Interviewer: The target is the flagellar secretion chaperone FliS from Zymomonas: MSYAPFSRAAARYRDVDLDSKVMNATPHGLISLLYEELIREFNVYRSALEQQDRERRYTAQQKIFNIIGNLESSLNFEKGGDVARSLFHSYAYIRQRFAQTLRTLDPEPLTEARKAVAELLSAWNEIGSQ

The starting antibody Fv, numbered sequentially along each chain, is: VH: QVQLVQSGAEVKKPGSSVKVSCKASGGPQLLYILSWVRQAPGQGLEYLGWIFQLLDLTKYNEKFKGRVTITADKSTSTAYMELSSLRSEDTAVYYCARLDPFPPGNDYKRLYWGQGTMVTVSS VL: DVVMTQSPLSLPVTLGQPASISCRSSQSLLDSNGYTYLYWFQQRPGQSPRRLIYKASNRDSGVPDRFSGSGSGTDFTLKISRVEAEDVGVYYCMQQIQSIPTFGQGTKLEIK

Folding the sequences together gives this model.
Amino acid sequence: MSYAPFSRAAARYRDVDLDSKVMNATPHGLISLLYEELIREFNVYRSALEQQDRERRYTAQQKIFNIIGNLESSLNFEKGGDVARSLFHSYAYIRQRFAQTLRTLDPEPLTEARKAVAELLSAWNEIGSQ
Amino acid sequence: QVQLVQSGAEVKKPGSSVKVSCKASGGPQLLYILSWVRQAPGQGLEYLGWIFQLLDLTKYNEKFKGRVTITADKSTSTAYMELSSLRSEDTAVYYCARLDPFPPGNDYKRLYWGQGTMVTVSS
Amino acid sequence: DVVMTQSPLSLPVTLGQPASISCRSSQSLLDSNGYTYLYWFQQRPGQSPRRLIYKASNRDSGVPDRFSGSGSGTDFTLKISRVEAEDVGVYYCMQQIQSIPTFGQGTKLEIK
């Protein structure tokens, strides 16, 4: 299943559905929401980069790092074992690729980071169905 | 463990505002939902709203829309609830409640409560 | 808003005897994924509320097994198999199927 673009839905999405999802989310569901929001903010960053909108780009950058940092903080290595270590490495890859776009303003590393998050989201949803 | 310490009791006149703080020690900096709940003397519990600062989301009970403001300061680990245009009916104990979605072990989402803050509105 | 109605509102009980508190919601609390968003809270005199039961029937950590929750749809029950002195307080049901939870009126449990 391919993921639909999130950028065009962002304004309509944030009012009703997000409020309900946050309050009712299981811990697993909340991580899924964070992956979805991260993908959305990557799309915002890319759009802002293409439009040379520096203020919007910086805002998206701050949200991206906040989400990644909190995903890292949510890891429990004592209880999560190999899964937590695998996620840690995946988050480190995502952070590194995004940081390269920040340094070069080349969107290709950002596209790689976004793809990695989409793959995490897909795998994460399969685990949660169990 | 997360501990929530709220600001002290307040006595206010009708028409004024009150701002109650809730400081957390421990726990994630942004990955939690912080709620405010009140209880008038001899009465039940009533939600005012909640904040999820990580995603810039704040939700208010419509009963209080326009009078309640919930904010949070990541750097001090402190959340705030401000209630304006106070009435005698707003006399209550105000609680903060923090929901941590990723507690240690296999426990369901952990719910922590502040000690409560008595706000008395009298002329 | 979902209205939560408890009965009885006052419940005097003899020590060691069972107690039962009913809660009815104005709409179903069951979502499409099979989760029931009904919760029970205890508030001892002078204390902050404490969650006892989550998702209708699951005891929270540290809650004694004499407490049990049951029910589905719109009708729910909290039972205490043998009331102890420490169980004195007010019990609330709460729905969380909406983004803003609402509580029942409370049931005051007292020792006769």
């Amino acid at each position: 299943m391919s993921y639909a673009p999130f950028s065009r839905a962002a304004a309509r999405y944030r009012d009703v559905d997000l409020d309900s999802k946050v309050m009712n989310a299981t811990p697993h569901g909340l991580i899924s929401l964070l992956y979805e929001e991260l993908i959305r903010e990557f799309n915002v960053y890319r759009s802002a980069l293409e439009q040379q909108d520096r203020e919007r780009r910086y805002t998206a950058q701050q949200k991206i790092f906040n989400i990644i940092g909190n995903l890292e903080s949510s890891l429990n290595f004592e209880k999560g074992g190999d899964v937590a270590r695998s996620l840690f490495h995946s988050y480190a890859y995502i952070r590194q690729r995004f940081a390269q776009t920040l340094r070069t303003l080349d969107p290709e590393p950002l596209t790689e980071a976004r793809k990695a998050v989409a793959e995490l989201l897909s795998a994460w949803n399969e685990i949660g169905s169990q | 463990q997360v501990q929530l310490v709220q600001s002290g009791a307040e006595v206010k006149k009708p028409g004024s505002s009150v701002k109650v703080s809730c400081k957390a020690s421990g726990g994630p900096q942004l990955l939690y939902i912080l709620s405010w709940v009140r209880q008038a003397p001899g009465q039940g519990l009533e939600y005012l709203g909640w904040i999820f600062q990580l995603l810039d989301l704040t939700k208010y009970n419509e009963k209080f829309k326009g009078r309640v403001t919930i904010t949070a300061d990541k750097s001090t680990s402190t959340a705030y609830m401000e209630l304006s245009s106070l009435r005698s009916e707003d006399t209550a104990v105000y609680y903060c409640a923090r929901l941590d979605p990723f507690p240690p072990g296999n426990d369901y989402k952990r719910l922590y409560w502040g000690q409560g803050t008595m706000v008395t509105v009298s002329s | 808003d979902v209205v939560m109605t408890q009965s009885p509102l006052s419940l005097p009980v003899t020590l060691g005897q069972p107690a039962s508190i009913s809660c009815r919601s104005s709409q179903s609390l069951l979502d499409s994924n099979g989760y029931t968003y009904l919760y029970w809270f205890q508030q001892r005199p002078g204390q902050s509320p404490r969650r006892l039961i989550y998702k209708a029937s699951n005891r929270d950590s540290g809650v004694p097994d004499r407490f049990s929750g049951s029910g589905s749809g719109t009708d729910f029950t909290l039972k205490i198999s043998r009331v102890e002195a420490e169980d004195v307080g007010v019990y609330y049901c709460m729905q969380q199927i909406q983004s803003i939870p609402t509580f029942g009126q409370g049931t005051k449990l007292e020792i006769k």

Designer: Every structure and binding outcome here is computed rather than measured.

Interviewer: How do you tag heavy L31→Q against the start: better, worse or tie?

Designer: Worse, as predicted. A polar amide replaces leucine in CDR-H1. Neither design is placed reliably on FliS, so contacts cannot explain the drop.

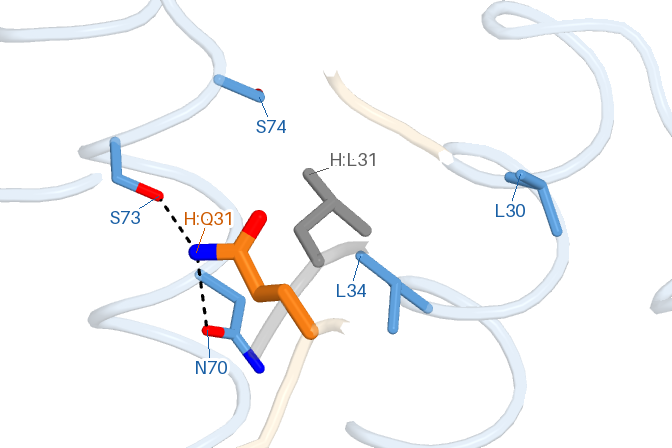
Heavy L31→Q, with the old side chain gray, the new one orange, and target residues including N70 and S74 blue. Only one of the repeated predictions is pictured each time, with dashes for its possible hydrogen bonds; the text follows the consensus of the predictions, so the two can differ.

Interviewer: Does the heavy F52→N variant bind more or less avidly?

Designer: Less avidly, in the prediction. CDR-H2 trades an aromatic ring for a small polar group. The lost hydrophobic surface may matter, but the binding geometry remains uncertain.

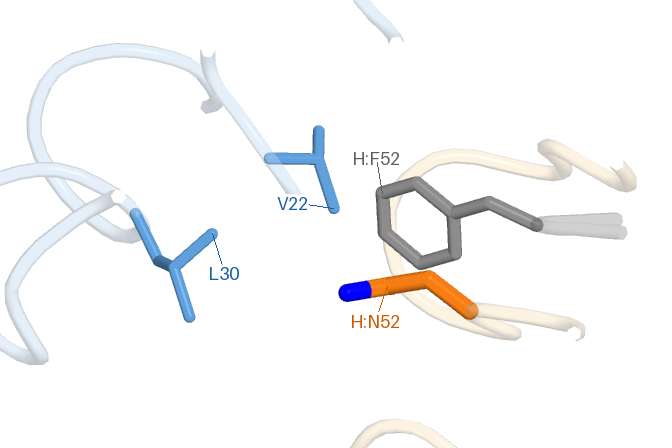
Heavy F52→N with target V22 and L30.

Interviewer: Is it a worse binder after heavy F52→Y?

Designer: Yes, it is predicted to bind worse. Tyrosine keeps the ring and adds a hydroxyl, so a ring alone seems insufficient. There is still no dependable complex to inspect.

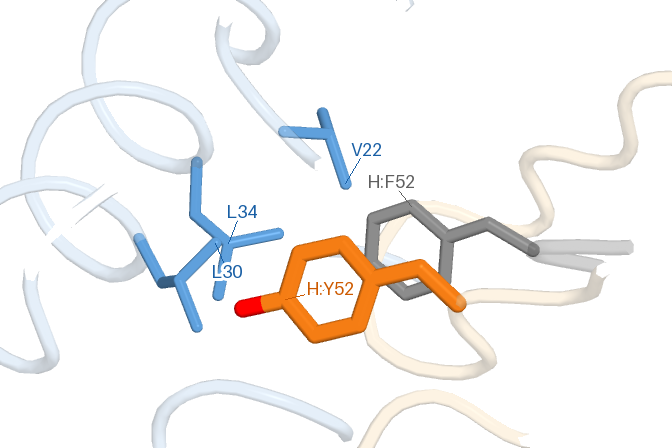
Heavy F52→Y with target V22, L30 and L34.

Interviewer: Would a colleague be right to expect poorer binding from heavy S35→R?

Designer: Yes, the prediction agrees. A long, charged side chain replaces a small one in CDR-H1 and may be hard to accommodate, though no trustworthy pose supports that guess.

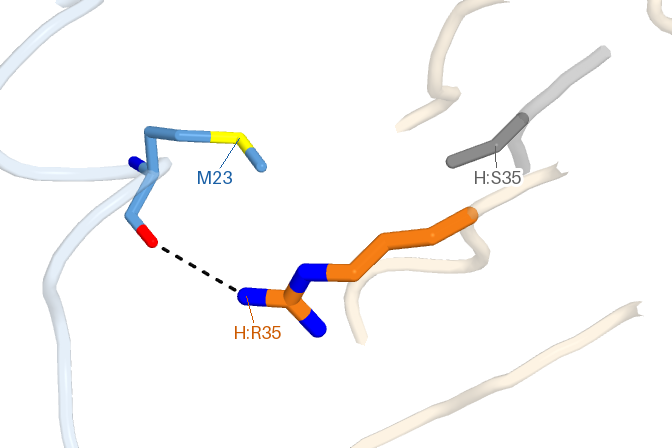
Heavy S35→R with target M23.

Interviewer: Is heavy L55→W likely to reinforce the interaction?

Designer: No, it is expected to undermine it. The mutation adds a bulky ring system to CDR-H2, and placement on FliS stays unresolved. The starting design remains the incumbent, the best so far.

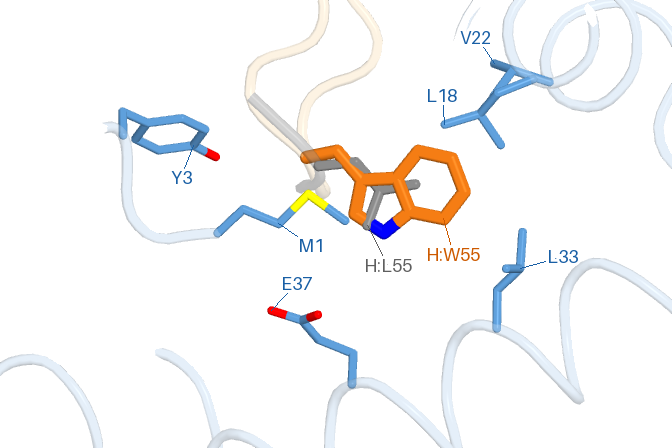
Heavy L55→W, the old binder laid onto the new pose, with target residues including V22, L33 and E37.

Interviewer: Your verdict on heavy F102→I: help, hindrance or neither?

Designer: A predicted help. The Fv now has a credible pose, with this CDR-H3 isoleucine against target P27, L30 and I31. I infer that a compact, branched side chain fits that hydrophobic helical patch better than a ring. This variant becomes the incumbent.

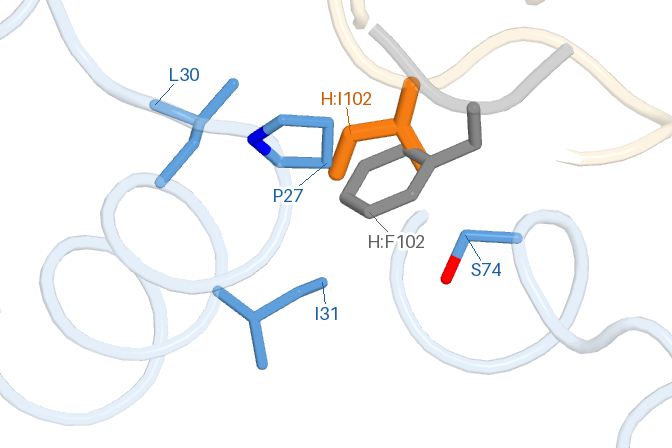
Heavy F102→I with target P27, L30, I31 and S74.

Interviewer: Better, worse or tie for heavy N106→S on that incumbent?

Designer: Far worse, by prediction. The CDR-H3 asparagine only grazes target K79, yet with the shorter serine the pose becomes uncertain. So faint a contact does not explain so large a loss.

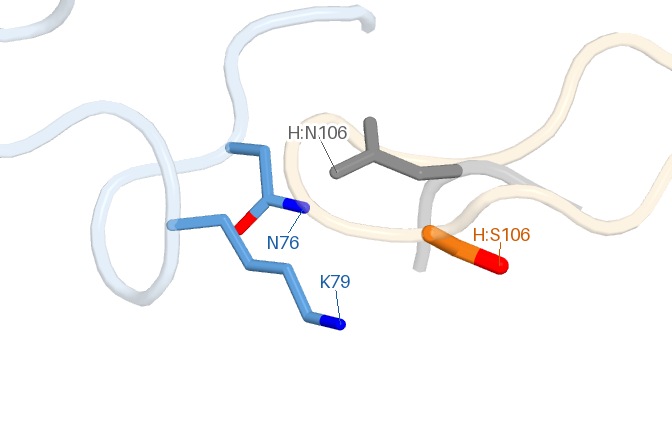
Heavy N106→S, laid onto the earlier design's pose, with target N76 and K79.

Interviewer: Does heavy P101→K make it bind less or more avidly?

Designer: Far more avidly, as modelled. Proline in CDR-H3 rests against target L30. Lysine keeps that contact and hydrogen bonds to the backbone of target M23 and A25. Its hydrocarbon stem plausibly supplies packing while its amine reaches the carbonyl oxygens.

Nearby contacts shift too. Heavy L30 trades packing on target N66 for a backbone hydrogen bond to target N70. Heavy L31 loses its own backbone bond to that residue and gains packing on target S74, while heavy K109 gives up its bond to the target M23 backbone. The mutation is carried forward.

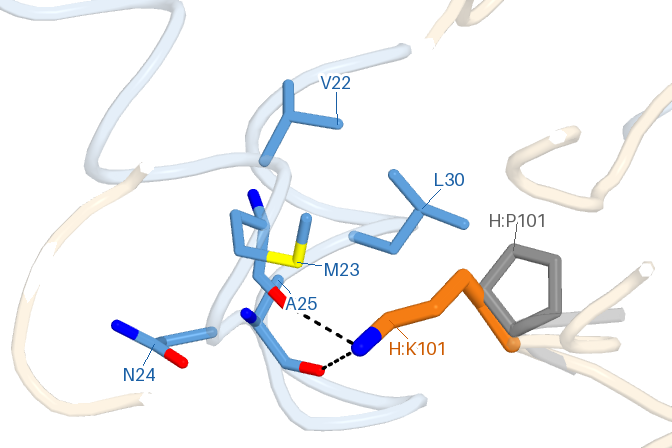
Heavy P101→K with target residues including M23, A25 and L30.

Interviewer: With that lysine in place, is it a worse binder after heavy N106→S?

Designer: Yes, predicted binding is far worse. In this incumbent the asparagine hydrogen bonds to target N76 and E78, and serine again leaves no reliable pose. It may be too short to bridge them, although that would not explain the earlier loss.

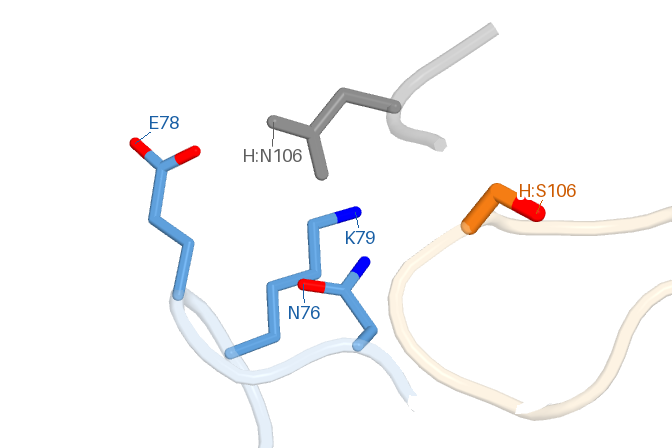
Heavy N106→S, laid onto the earlier design's pose, with target N76, E78 and K79.

Interviewer: Would a colleague be right to expect poorer binding from heavy Y108→V?

Designer: No, it is predicted to bind more strongly. The CDR-H3 tyrosine just brushes target K79, valine makes no lasting target contact, and heavy L57 loses its packing on target D19. These contacts do not account for the gain. Valine joins the incumbent.

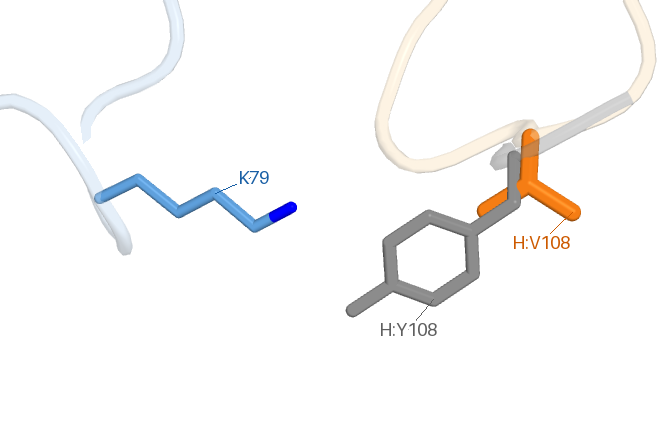
Heavy Y108→V with target K79.

Interviewer: Is heavy I102→Y likely to reinforce the interaction?

Designer: No, it is expected to undermine it badly. Isoleucine lies against target P27, L30, I31 and S74. Tyrosine loses target L30 while keeping the others, and heavy L31 comes away from target S74. Together with the earlier phenylalanine, this suggests that aromatic rings fit the patch poorly.

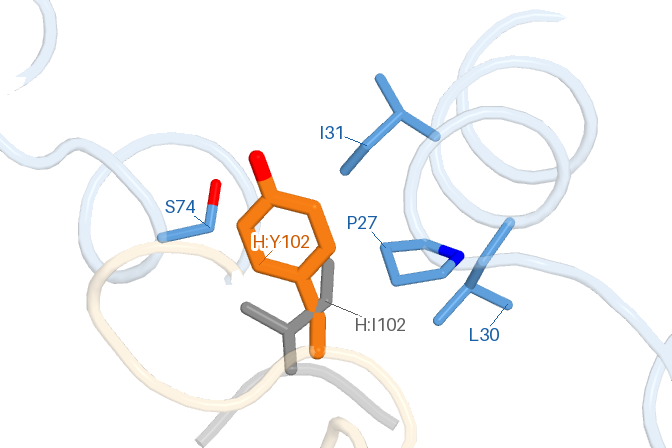
Heavy I102→Y with target P27, L30, I31 and S74.

Interviewer: Is light Y35→V a help, a hindrance or neither?

Designer: Neither, really, in the prediction. This CDR-L1 position has no persistent target contact with either side chain, which may be why the ring is dispensable. The incumbent keeps tyrosine.

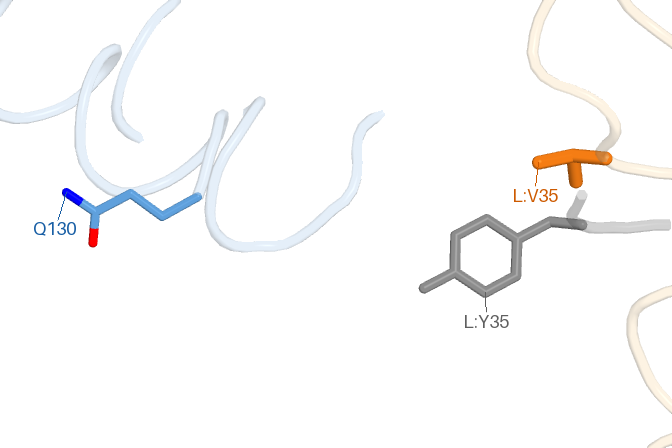
Light Y35→V with target Q130.

Interviewer: How do you tag the step to heavy L54→F?

Designer: Far worse, as computed. The CDR-H2 leucine nestles among target L34, N66, I67 and N70. Phenylalanine contacts only N70, through packing and a backbone hydrogen bond.

Elsewhere, heavy L31 shifts its packing from target N70 to target L34, and heavy K74 gains a hydrogen bond to target N70. Heavy L30 loses its backbone bond to that residue, and heavy D56 its salt bridge with target K63. The ring probably cannot sit where leucine does, and so displaces its neighbours.

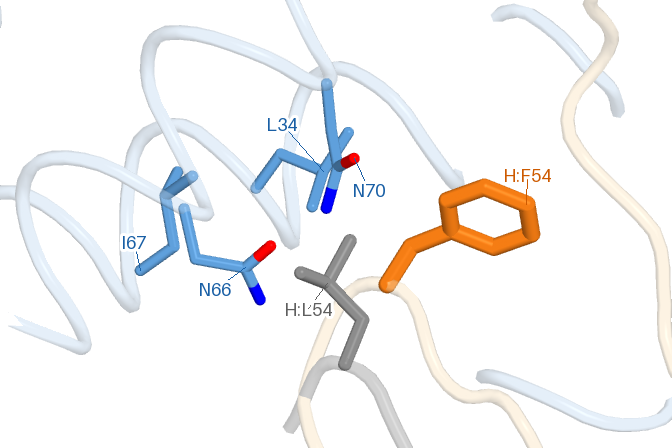
Heavy L54→F with target L34, N66, I67 and N70.

Interviewer: Does the light I97→L variant bind more or less avidly?

Designer: About equally, by prediction. The CDR-L3 isoleucine makes a backbone hydrogen bond to target N24, whereas leucine only skims that residue. That bond appears to matter little, and the incumbent stands.

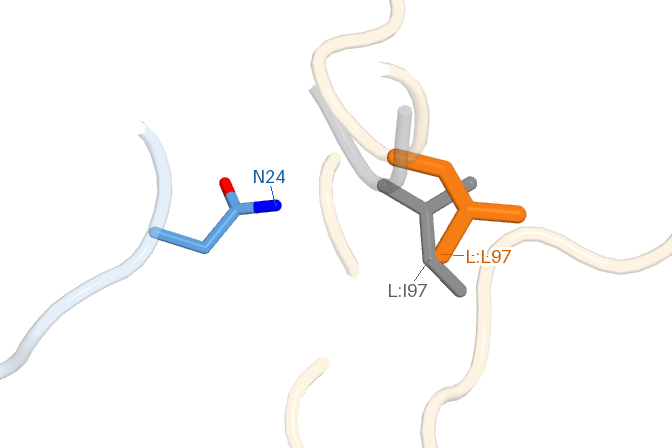
Light I97→L with target N24.

Interviewer: Is it a worse binder after heavy F52→W?

Designer: Yes, far worse in the model. Phenylalanine sits against target V22 and L30, and with tryptophan the Fv cannot be placed reliably. Since asparagine and tyrosine also lose on the starting design, this hydrophobic spot seems to want a wholly nonpolar side chain of phenylalanine's size.

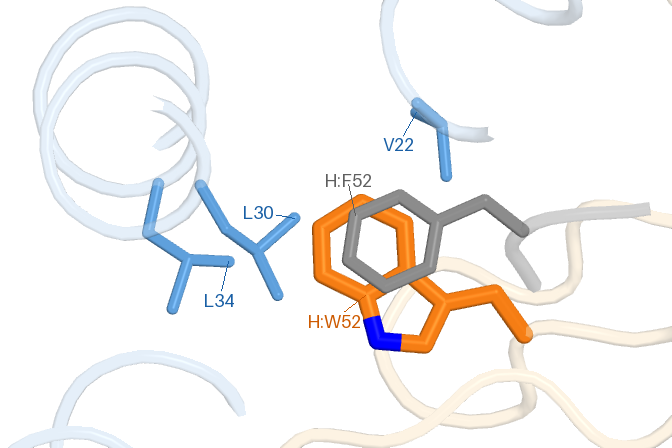
Heavy F52→W with target V22, L30 and L34.

Interviewer: Would a colleague be right to expect poorer binding from heavy T58→R?

Designer: No, predicted binding is comparable. Either side chain at this CDR-H2 position makes only glancing contact with target D19. Heavy K59 loses its packing there, and heavy D56 its salt bridge with target K63, suggesting that neither contact is essential. The incumbent keeps threonine.

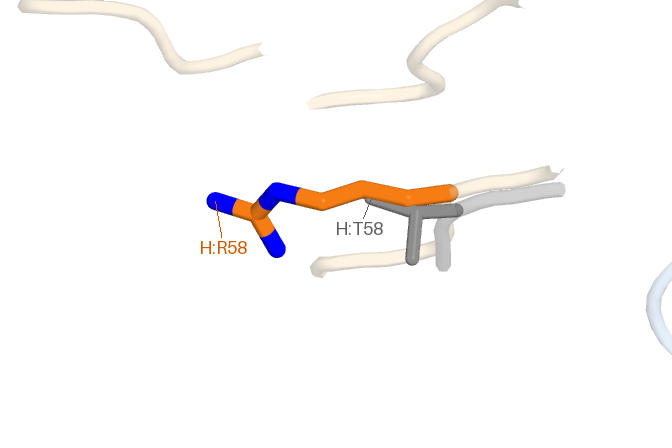
Heavy T58→R, with no target residue close enough to be drawn.

Interviewer: Is heavy L55→Y likely to reinforce the interaction?

Designer: No, it is predicted to undermine it severely. Leucine fits against target L34, E37 and I67, while tyrosine leaves the pose in doubt. Tryptophan also loses here, so large aromatics may be too bulky for the site.

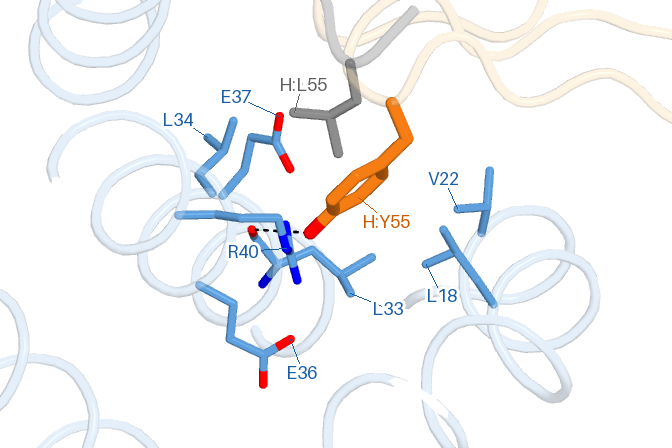
Heavy L55→Y with target residues including L33, L34 and E37.

Interviewer: Which design ranks best overall?

Designer: The one carrying heavy P101→K + F102→I + Y108→V. It has a confidently modelled interface and is predicted to bind far better than the start: VH: QVQLVQSGAEVKKPGSSVKVSCKASGGPQLLYILSWVRQAPGQGLEYLGWIFQLLDLTKYNEKFKGRVTITADKSTSTAYMELSSLRSEDTAVYYCARLDKIPPGNDVKRLYWGQGTMVTVSS VL: DVVMTQSPLSLPVTLGQPASISCRSSQSLLDSNGYTYLYWFQQRPGQSPRRLIYKASNRDSGVPDRFSGSGSGTDFTLKISRVEAEDVGVYYCMQQIQSIPTFGQGTKLEIK

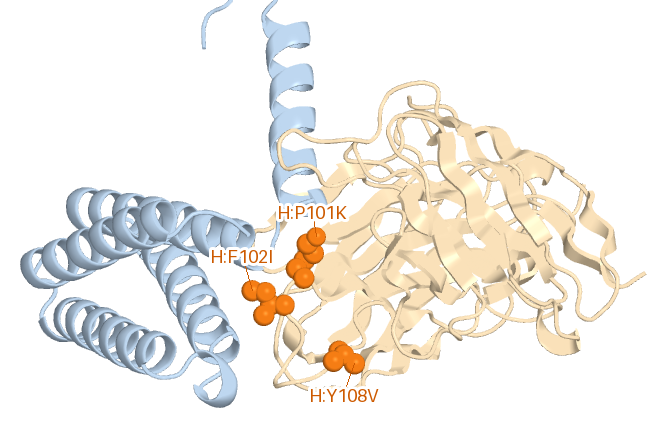
The whole final complex, with the target pale blue, the binder pale orange and the side chains that differ from the start as orange spheres.

Interviewer: What does this target want from a binder?

Designer: The predictions favor closely fitted hydrophobic side chains against its helices. That means isoleucine at heavy 102 for target P27, L30 and I31, phenylalanine at heavy 52 for target V22 and L30, and leucines at heavy 54 and 55 around target L34 and I67. Leucine is also preferred to glutamine at heavy 31, beside target N70 and S74.

Around that core, they favor polar groups with enough reach: lysine at heavy 101 for the backbone of target M23 and A25, and asparagine at heavy 106 for target N76 and E78. Heavy I33 and W50 cover target V22 and M23, and light Q96 hydrogen bonds to target M23 and N24, though no step tests them.

Valine is favored over tyrosine at heavy 108 for unclear reasons, while heavy 58, light 35 and light 97 tolerate the mutations tried. The predictions argue against arginine at heavy 35, shortening heavy 106 to serine, a larger or more polar residue at heavy 52, and aromatic rings at heavy 54, 55 or 102.